Swaps at the binding face of a DUF4352 domain

The most distinctive residue of this site is an aspartate on a strand of the target, which the starting binder meets with both a positive charge and greasy side chains. The target is a DUF4352 domain-containing protein from Mycobacteriaceae, and the binder is a minibinder of 81 residues. Structures and binding outcomes alike are computed here, and nothing has been measured.

Target sequence: MSERSSISSVISAARMATTGDPVDDGSLRFVVTSVGKANMQSDPQPAGVYFIADVNVTNMGKEPRSFDVQNQKLINAAGRKYAAMSADVVAAKLETKTVVVKPGEVIEVAMRFDVPREPKVTEIELHESPTSAGAKVRL

Starting binder sequence: MLYTLEIKLKNDPKKVWYKGPPIDDKKSMSISPLIIPYVSKDKNGKPVYRREPAKDIEKIKLDGKEVTFEEYYEVIGFEFI

Predicted starting complex, target first:
């Protein structure tokens, strides 16, 4: 008798992570909690439009890590990348470009990007270091 | 157009409304709309500016009228993507 039965497995296609999903790069875990476009007038004025990304950063490792906004990129539909200009570390209530994240610590950062109005921003890429692979989150 | 801003904090033992700076729906914001400034008082009763993450704010009033966070963000011109 033939084995006419076929075993179908439903293999979930790997999905690119989205807002709210944890992603890892090296020893840092990132959760993008929100991204928004500031449509109001600003001082100083941006060259394009300001975007604000709110991200929780967790150090999953055993060593302190420096989180540097300049390694974090917004990516538009044309594939161009734009580094964050600054962050407000929410608990410290202080604008900075770097912050040390202790082992096991979670920090919340609100990062500001100056990005052209077009093409649309589509992804954020988060990095442990300037040379790390990075982790992408679809927006 | 200018709106008066008042906020009520989630875990404030005083359970009072605090005044924020006026909101202009066409004017610059500080660093992040997700962090809302308000006026409090220090131990000597002197006015001081403080800031609170929006997630730690229970309620918001614009012009004395309670609004949702969605309404607040529309007024200040911040568009979530």
């Amino acid at each position: 008798m033939s084995e006419r039965s076929s075993i179908s497995s439903v293999i979930s296609a790997a999905r690119m992570a989205t807002t709210g999903d944890p992603v890892d790069d090296g020893s840092l875990r990132f959760v993008v909690t929100s991204v928004g476009k500031a449509n109001m007038q600003s001082d100083p004025q941006p060259a394009g439009v300001y975007f604000i990304a709110d991200v929780n950063v967790t150090n999953m490792g055993k060593e302190p890590r420096s989180f540097d906004v300049q390694n974090q990129k917004l990516i538009n539909a044309a594939g161009r990348k734009y580094a964050a200009m600054s962050a407000d570390v929410v608990a410290a209530k202080l604008e900075t470009k770097t912050v040390v994240v202790k082992p096991g610590e979670v920090i919340e950062v609100a990062m500001r990007f100056d990005v052209p109005r077009e093409p649309k921003v589509t992804e954020i890429e988060l990095h442990e270091s300037p040379t790390s692979a990075g982790a992408k989150v679809r927006l | 157009m200018l709106y008066t801003l008042e906020i009520k904090l989630k875990n404030d033992p005083k359970k009072v409304w605090y005044k924020g700076p006026p909101i202009d729906d066409k004017k610059s914001m500080s660093i992040s709309p997700l962090i809302i400034p308000y006026v409090s008082k220090d131990k000597n009763g002197k006015p001081v500016y403080r800031r609170e993450p929006a997630k730690d704010i229970e309620k918001i009033k614009l012009d004395g009228k309670e609004v949702t966070f969605e309404e607040y963000y529309e007024v200040i011109g911040f568009e979530f993507i």

The aspartate is the target's Asp88. In the starting design the binder's Arg51 forms a salt bridge with it, while Ile31 and Ile35 pack against it. Elsewhere, the binder's Lys55 pairs with the target's Glu108, and its last strand, around Phe78 to Ile81, runs along the target's Val35 to Asn39 through backbone hydrogen bonds. Each trial is compared with the baseline, the best design so far, and a swap is carried forward only when it becomes the new baseline.

Trial 1 brings I31Y/S32L/L34K, all in one binder loop. Ile31 packs on the target's Asp88 and Glu95, Ser32 lightly meets Ile52 and Ala110, and Leu34 lies against Asp54. When the three swaps are introduced into the baseline, predicted binding to the target holds steady, and the baseline stays. Tyr31 has no lasting contact, Leu32 packs on Ile52 and Asp88, and Lys34 gains a salt bridge with Asp54 and a hydrogen bond to the target's Ser34. The gains may simply offset the loss at 31, though the trial cannot separate them.

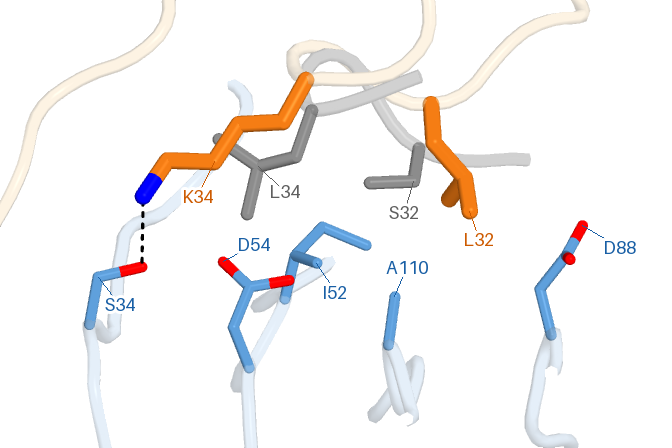
S32L and L34K in close-up, old side chains gray, new ones orange, and the target's Ser34, Ile52, Asp54, Asp88 and Ala110 blue. Throughout, dashed lines are the polar contacts of just the one model drawn; the text counts only contacts that most of the models share.

Trial 2 is S30P, in the same loop. Ser30 only grazes the target's Arg112. Within the binder, this swap is not predicted to alter affinity for the target, and the baseline is unchanged. Pro30 makes no steady contact, so there is probably little here to win or lose.

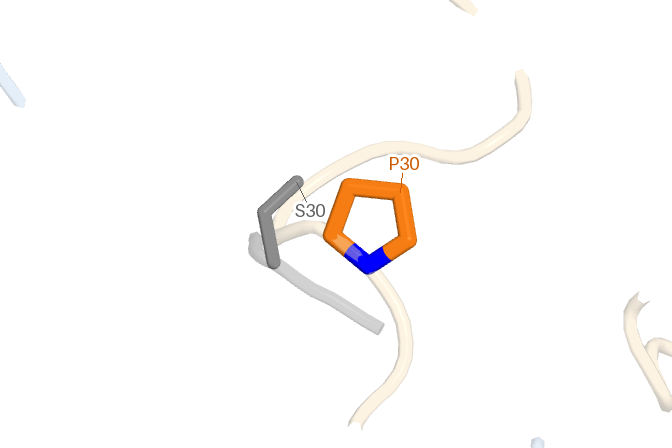
S30P in close-up, with no target residue near enough to be drawn.

Trial 3 combines K26M/P53S/E79Q. Lys26, on the first helix, grazes the target's Gln41; Pro53 packs on Val90; Glu79, on the last strand, shares a backbone hydrogen bond with Lys37 and has another hydrogen bond to Asn39. The variant binds the target better, probably, by the computed ranking, and becomes the new baseline. Met26 has no steady contact, Ser53 hydrogen-bonds to Glu108, and Gln79 keeps only the bond with Lys37. Pro33 now packs on Met40, while Ser28 loses its backbone bond with Gln41 and Arg51 its packing on Lys93. The polar contact from Ser53 may help, but no single swap can take the credit.

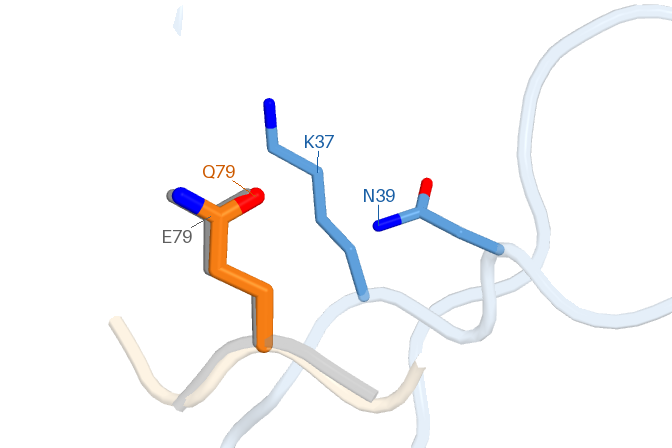
E79Q in close-up, with the target's Lys37 and Asn39.

Trial 4 is I35N. Ile35 packs on the target's Asp88, Val90 and Ala110. Placed in the baseline, I35N favorably shifts predicted binding to the target, and it is carried forward. Asn35 hydrogen-bonds to Asp88 while still packing on it and on Ala110. The pose shifts too: Lys27 gains backbone hydrogen bonds with Ser42 and Asp43, and Ser28 packs on Asp43, while Pro33 leaves Met40, Ser53 loses its bond to Glu108, and Arg51 loses one to the backbone of Ala92. A likely reason is that a polar amide suits a charged carboxylate better than a hydrocarbon side chain does.

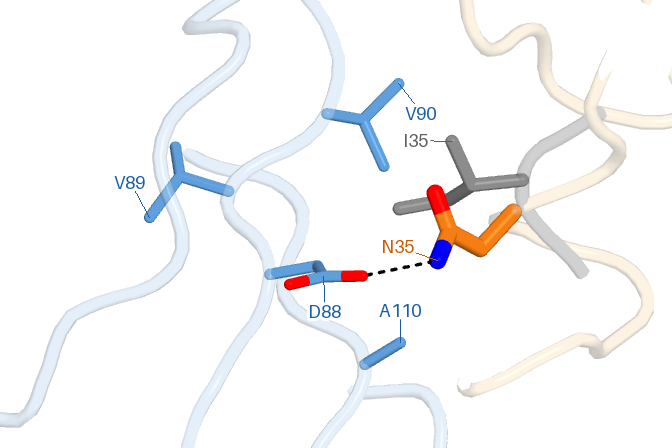
I35N in close-up, with the target's Asp88, Val89, Val90 and Ala110.

Trial 5 is M29R. In this baseline the backbone of Met29 hydrogen-bonds to the target's Gln41. Checked in silico, the swap looks like a binder downgrade, and a large one, so the baseline stays. Arg29 has only slight contact with Gln41 and Arg112, and the backbone bond is gone. Bringing a positive charge towards the target's own arginine is probably unfavorable.

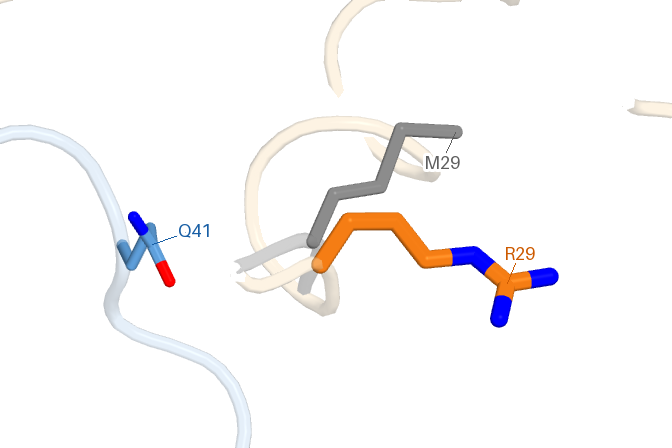
M29R in close-up, with the target's Gln41.

Trial 6 combines K27L/K55Y/G77H. Lys27 holds Ser42 and Asp43 through its backbone, Lys55 forms a salt bridge with Glu108, and Gly77 pairs with Asn39, backbone to backbone. When the three are introduced into the baseline, predicted binding to the target declines sharply, and they are dropped. The modelled complex is too uncertain for new contacts to be read from it. Tyrosine cannot replace lysine's charge opposite Glu108, which may contribute, but the three effects remain entangled.

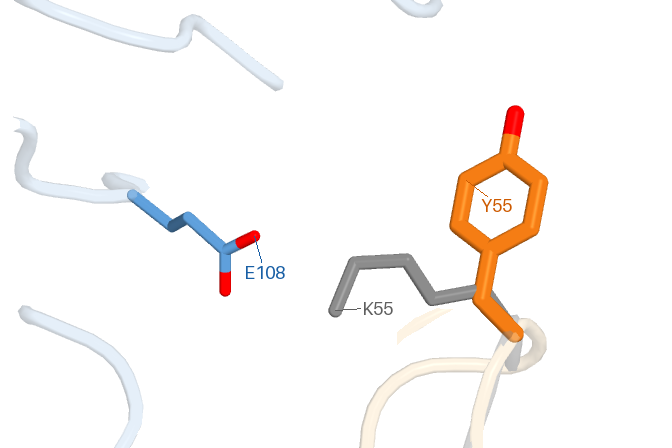
K55Y in close-up, the variant laid onto the earlier design's pose, with the target's Glu108.

Trial 7 is I31M. Ile31 now only grazes the target's Gln41 and Ile52. Within the binder, the swap decreases predicted affinity for the target, plainly, and the baseline stays. Met31 packs on Met40, yet Lys27 loses its backbone bond with Ser42 and Met29 its bond to Gln41. Both side chains at 31 are hydrophobic, so the lost backbone bonds nearby are the likelier cause.

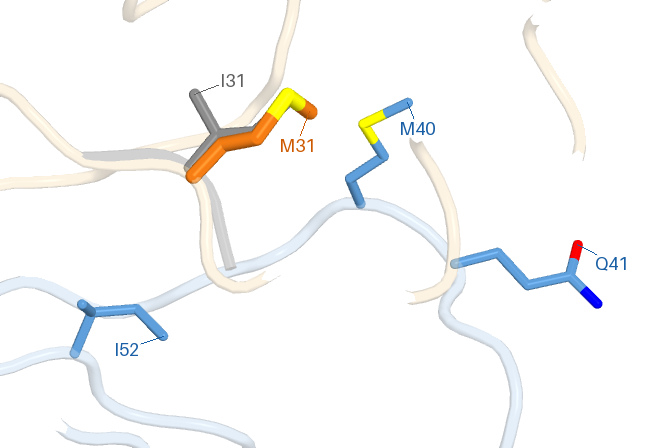
I31M in close-up, with the target's Met40, Gln41 and Ile52.

Trial 8 is S32K. Ser32 packs on the target's Ile52 and hydrogen-bonds to Asp54. The variant binds the target far worse, probably, according to the prediction, and is not kept. Lys32 packs on Asp88 instead. Ile31 gains packing on Tyr50, Pro33 on Ile52 and Asn35 on Val90, but Lys27 loses both backbone bonds and Ser28 its contact with Asp43. Lysine's charge should suit Asp88, so its greater size is the likelier problem.

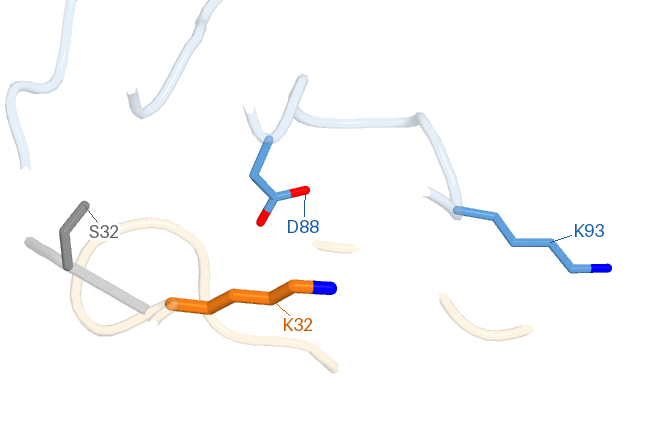
S32K in close-up, the old binder laid onto the new pose, with the target's Asp88 and Lys93.

Trial 9 combines L34P/G77R/I81L. Leu34 hydrogen-bonds to the target's Asp54 through its backbone and packs on Asp54 and Glu108. Gly77 pairs with Asn39, and Ile81 pairs with Val35 while packing on Val35, Phe51, Val121 and Leu139. Together, placed in the baseline, the swaps unfavorably shift predicted binding to the target by a large margin, and the baseline stands. Again the model settles on no trustworthy arrangement. Proline's lack of a backbone N–H may disturb the loop, but the swaps are not separated.

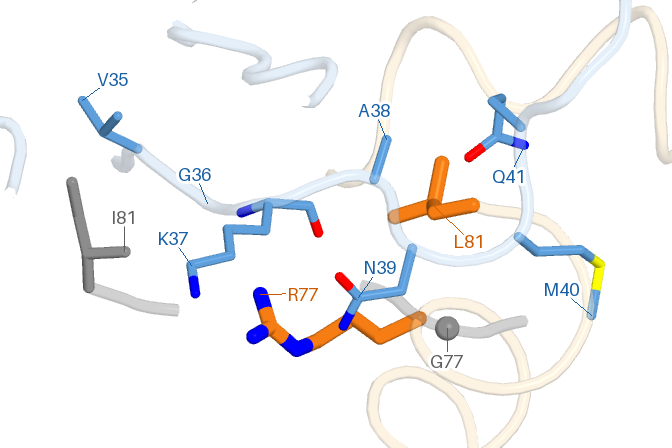
I81L and G77R in close-up, the variant laid onto the earlier design's pose, with the target's Val35 to Gln41.

Trial 10 is R51V, on the binder's third strand. Arg51 forms a salt bridge with the target's Asp88. Checked in silico, the swap looks like a wash, and the baseline stays. Val51 packs on Leu94 instead, and the binder's Asp56 comes near Glu108, a pair of like charges. The new hydrophobic contact may make up for the lost salt bridge.

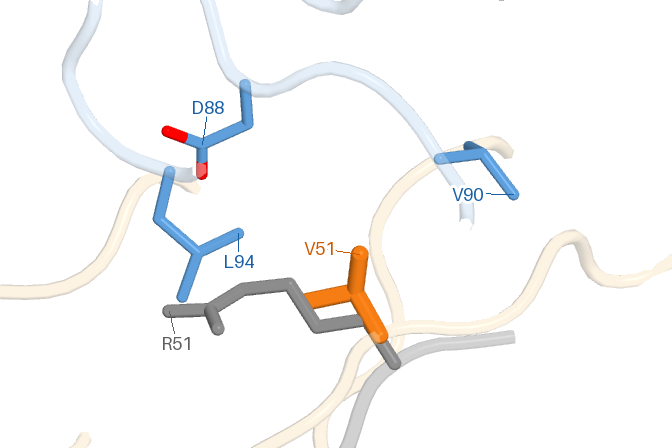
R51V in close-up, with the target's Asp88, Val90 and Leu94.

Trial 11 is K27A. Lys27 holds the target's Ser42 and Asp43 by its backbone. When the swap is introduced into the baseline, predicted binding to the target holds steady, and it is not carried forward. Ala27 keeps both bonds, while Leu34 gains packing on Val109 and Arg50 on Lys93. The lysine side chain seems dispensable because the backbone does the work.

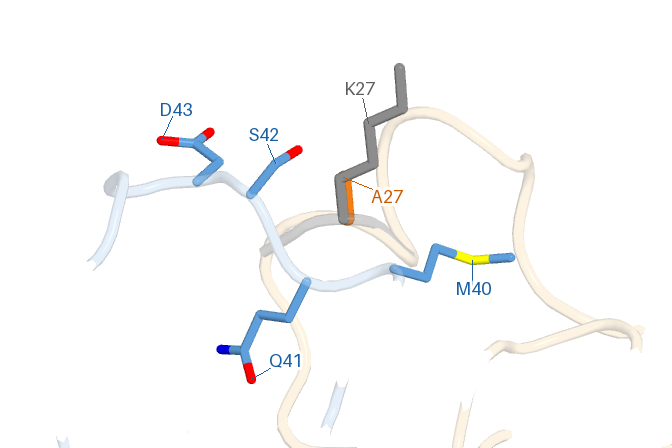
K27A in close-up, with the target's Met40, Gln41, Ser42 and Asp43.

Trial 12 is S32N. Ser32 still packs on the target's Ile52 and hydrogen-bonds to Asp54. Within the binder, this swap greatly decreases predicted affinity for the target, and the baseline stays. Asn32 packs on Asp88 and Ala110, and the pose shifts. Pro33 gains Ile52 and Phe78 gains Ala38, but Lys27 loses both backbone bonds and Ser28 its contact with Asp43. As with Lys32, a side chain larger than serine probably displaces the loop.

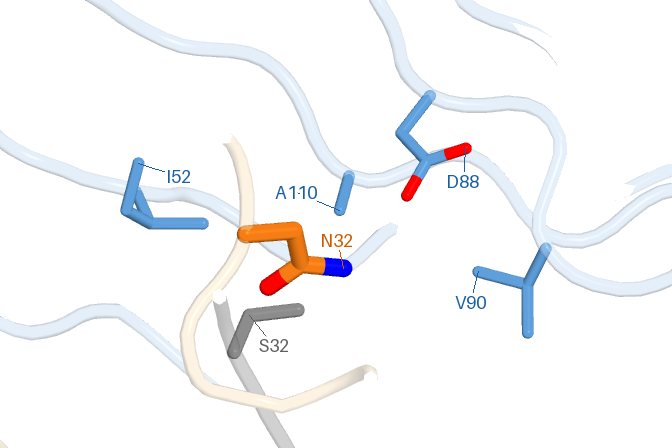
S32N in close-up, the old binder laid onto the new pose, with the target's Ile52, Asp88, Val90 and Ala110.

Trial 13 is Q79E, which restores the starting residue. Gln79 shares a backbone bond with the target's Lys37 and now hydrogen-bonds to Asn39. The variant binds the target better, probably, as the computation ranks it, and becomes the new baseline. Glu79 keeps both bonds and also packs on Lys37. Ser30 gains a hydrogen bond to Gln41, and Pro33 takes over from Phe80 in packing on the target's Ser34. A negative charge beside Lys37 is the likely advantage.

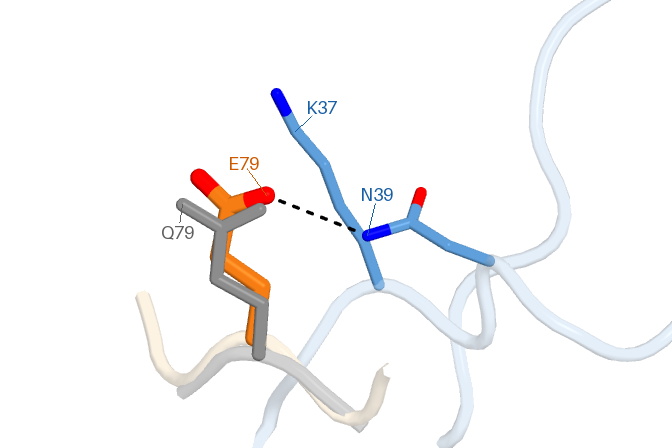
Q79E in close-up, with the target's Lys37 and Asn39.

Trial 14 combines D25R/S30P/I31M. Asp25 has no steady contact, Ser30 hydrogen-bonds to the target's Gln41, and Ile31 grazes Ile52. Placed in the baseline, the three plainly shift predicted binding in an unfavorable direction and are dropped. Arg25 still touches nothing steadily, Pro30 packs on Ile52, Asp88 and Arg112, and Met31 grazes Gln41 and Ile52. Arg51 packs on Asp88, while Gly77 loses a backbone bond to Asn39. Losing the bond from Ser30 may matter, though this trial does not isolate it.

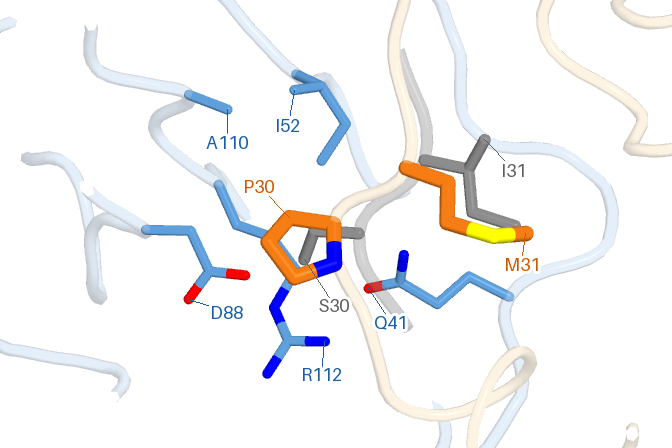
S30P and I31M in close-up, with the target's Gln41, Ile52, Asp88, Ala110 and Arg112.

Trial 15 is S30P alone. Ser30 hydrogen-bonds to the target's Gln41. Checked in silico, the swap looks like a binder downgrade, a plain one, and the baseline stays. Pro30 packs on Asp88 and Arg112, Ser28 gains a backbone hydrogen bond to Arg112, and Arg50 no longer sits near the like charge of Lys93. The lost bond to Gln41 probably outweighs these gains; in trial 2, where Ser30 had no such bond, the same swap made no clear difference.

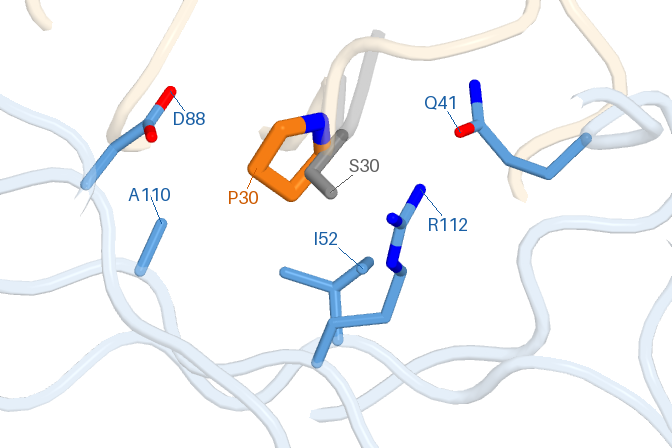
S30P in close-up, with the target's Gln41, Ile52, Asp88, Ala110 and Arg112.

Trial 16 combines L34P/R50H/I81M. Leu34 hydrogen-bonds to the target's Asp54 through its backbone and packs on Asp54, Glu108 and Val109. Arg50 sits near the like-charged Lys93, and Ile81 pairs with Val35 and packs on Val35, Phe51, Val121 and Leu139. When the three are introduced, predicted binding to the target declines by a large margin, and the baseline stays. Pro34 keeps only its packing on Asp54, His50 has no steady contact, and Met81 keeps every contact of Ile81. In the shifted pose Arg51 reaches Asp88 and Phe78 reaches Lys37 and Ala38, but Lys27 loses Ser42, Ser28 loses Asp43 and Ser30 loses Gln41. The contacts point to Pro34 more than Met81, without proving it.

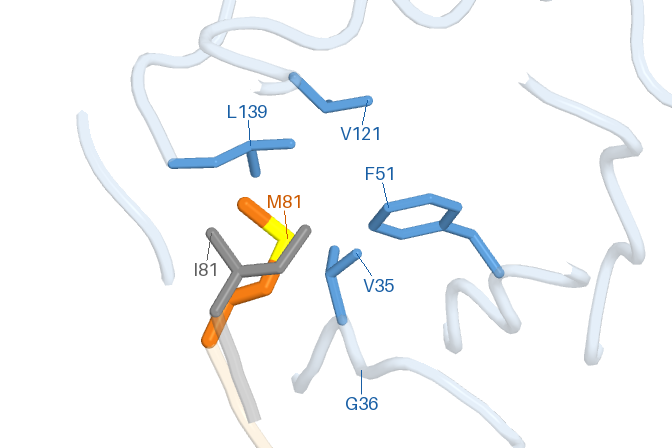
I81M in close-up, with the target's Val35, Gly36, Phe51, Val121 and Leu139.

Trial 17 is I31M alone. Ile31 grazes the target's Ile52. Within the binder, the swap decreases predicted affinity for the target, by a large margin, and is not kept. Met31 grazes Ile52 just as before. Phe80 regains the target's Ser34, but Ser30 loses its bond to Gln41, Pro33 its packing on Ser34, and Ile76 its packing on Met40. The contacts of residue 31 itself do not explain the result; the losses around it may.

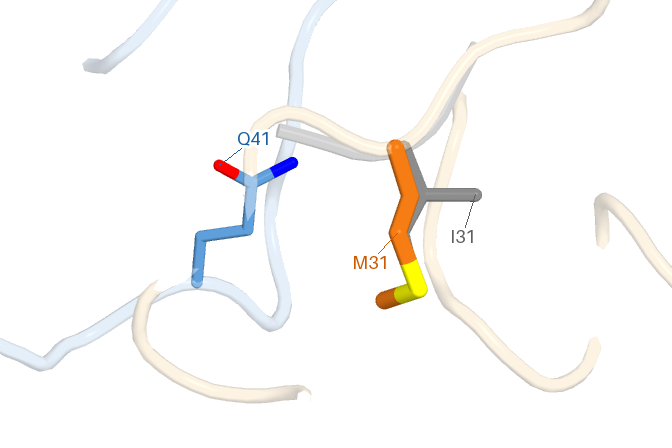
I31M in close-up, with the target's Gln41.

Trial 18 is M29D. Met29 grazes the target's Gln41. The variant binds the target far worse, probably, on the computed ranking, and the baseline stays. Asp29 has no steady contact. Lys27 packs on Gln41 and Ile81 on Lys37, but Lys27 loses its backbone bond with Ser42, Ser28 its contact with Asp43, and Ser30 its bond to Gln41. Since Arg29 also fares badly, charge of either sign seems poorly suited here.

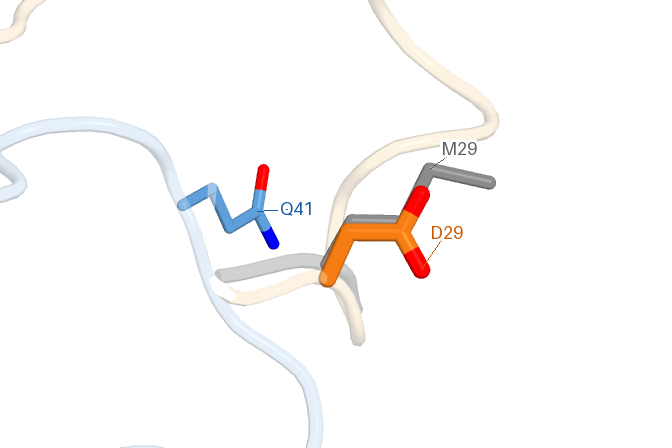
M29D in close-up, with the target's Gln41.

The overall best is therefore the baseline set in trial 13. It differs from the starting design by K26M, P53S and I35N, and is predicted to bind far better than that design.

Final binder sequence: MLYTLEIKLKNDPKKVWYKGPPIDDMKSMSISPLNIPYVSKDKNGKPVYRRESAKDIEKIKLDGKEVTFEEYYEVIGFEFI

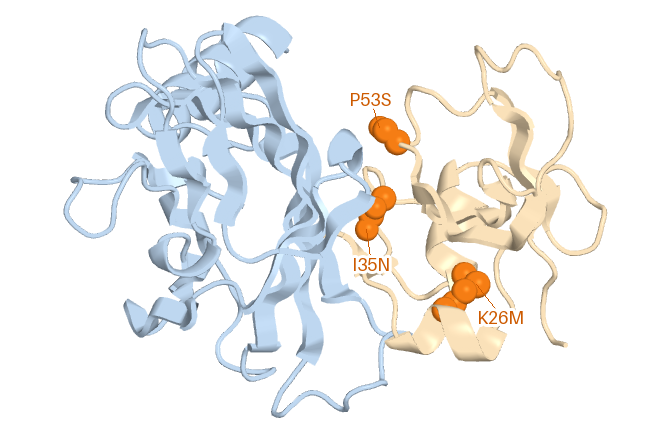
The whole final complex, target pale blue and binder pale orange, with the side chains that differ from the start as orange spheres.

What the predictions favor is a binder that matches this target's charges and keeps its central loop compact. Position 35 wants a polar, uncharged side chain such as asparagine, able to hydrogen-bond to Asp88 and still pack beside Ala110. Position 79 favors glutamate next to Lys37 and Asn39. Position 32 favors a small serine that reaches Asp54; lysine and asparagine both fare far worse, although leucine was tolerated among other swaps in the earlier pose. Position 30 favors serine once it bonds to Gln41, and position 31 favors isoleucine over methionine. Position 29 is best left uncharged.

Some contacts belong to the backbone. At position 27, alanine serves about as well as lysine, so the aim is to preserve the bonds with Ser42 and Asp43. At position 34, proline is best avoided, with some doubt, since it appears only in combinations that fail. Lys55 opposite Glu108, Gly77 beside Asn39 and Ile81 in its hydrophobic surroundings look worth keeping, but their swaps were never tried alone. Arg51 appears replaceable by valine despite its salt bridge with Asp88. The separate contributions of K26M and P53S remain unknown.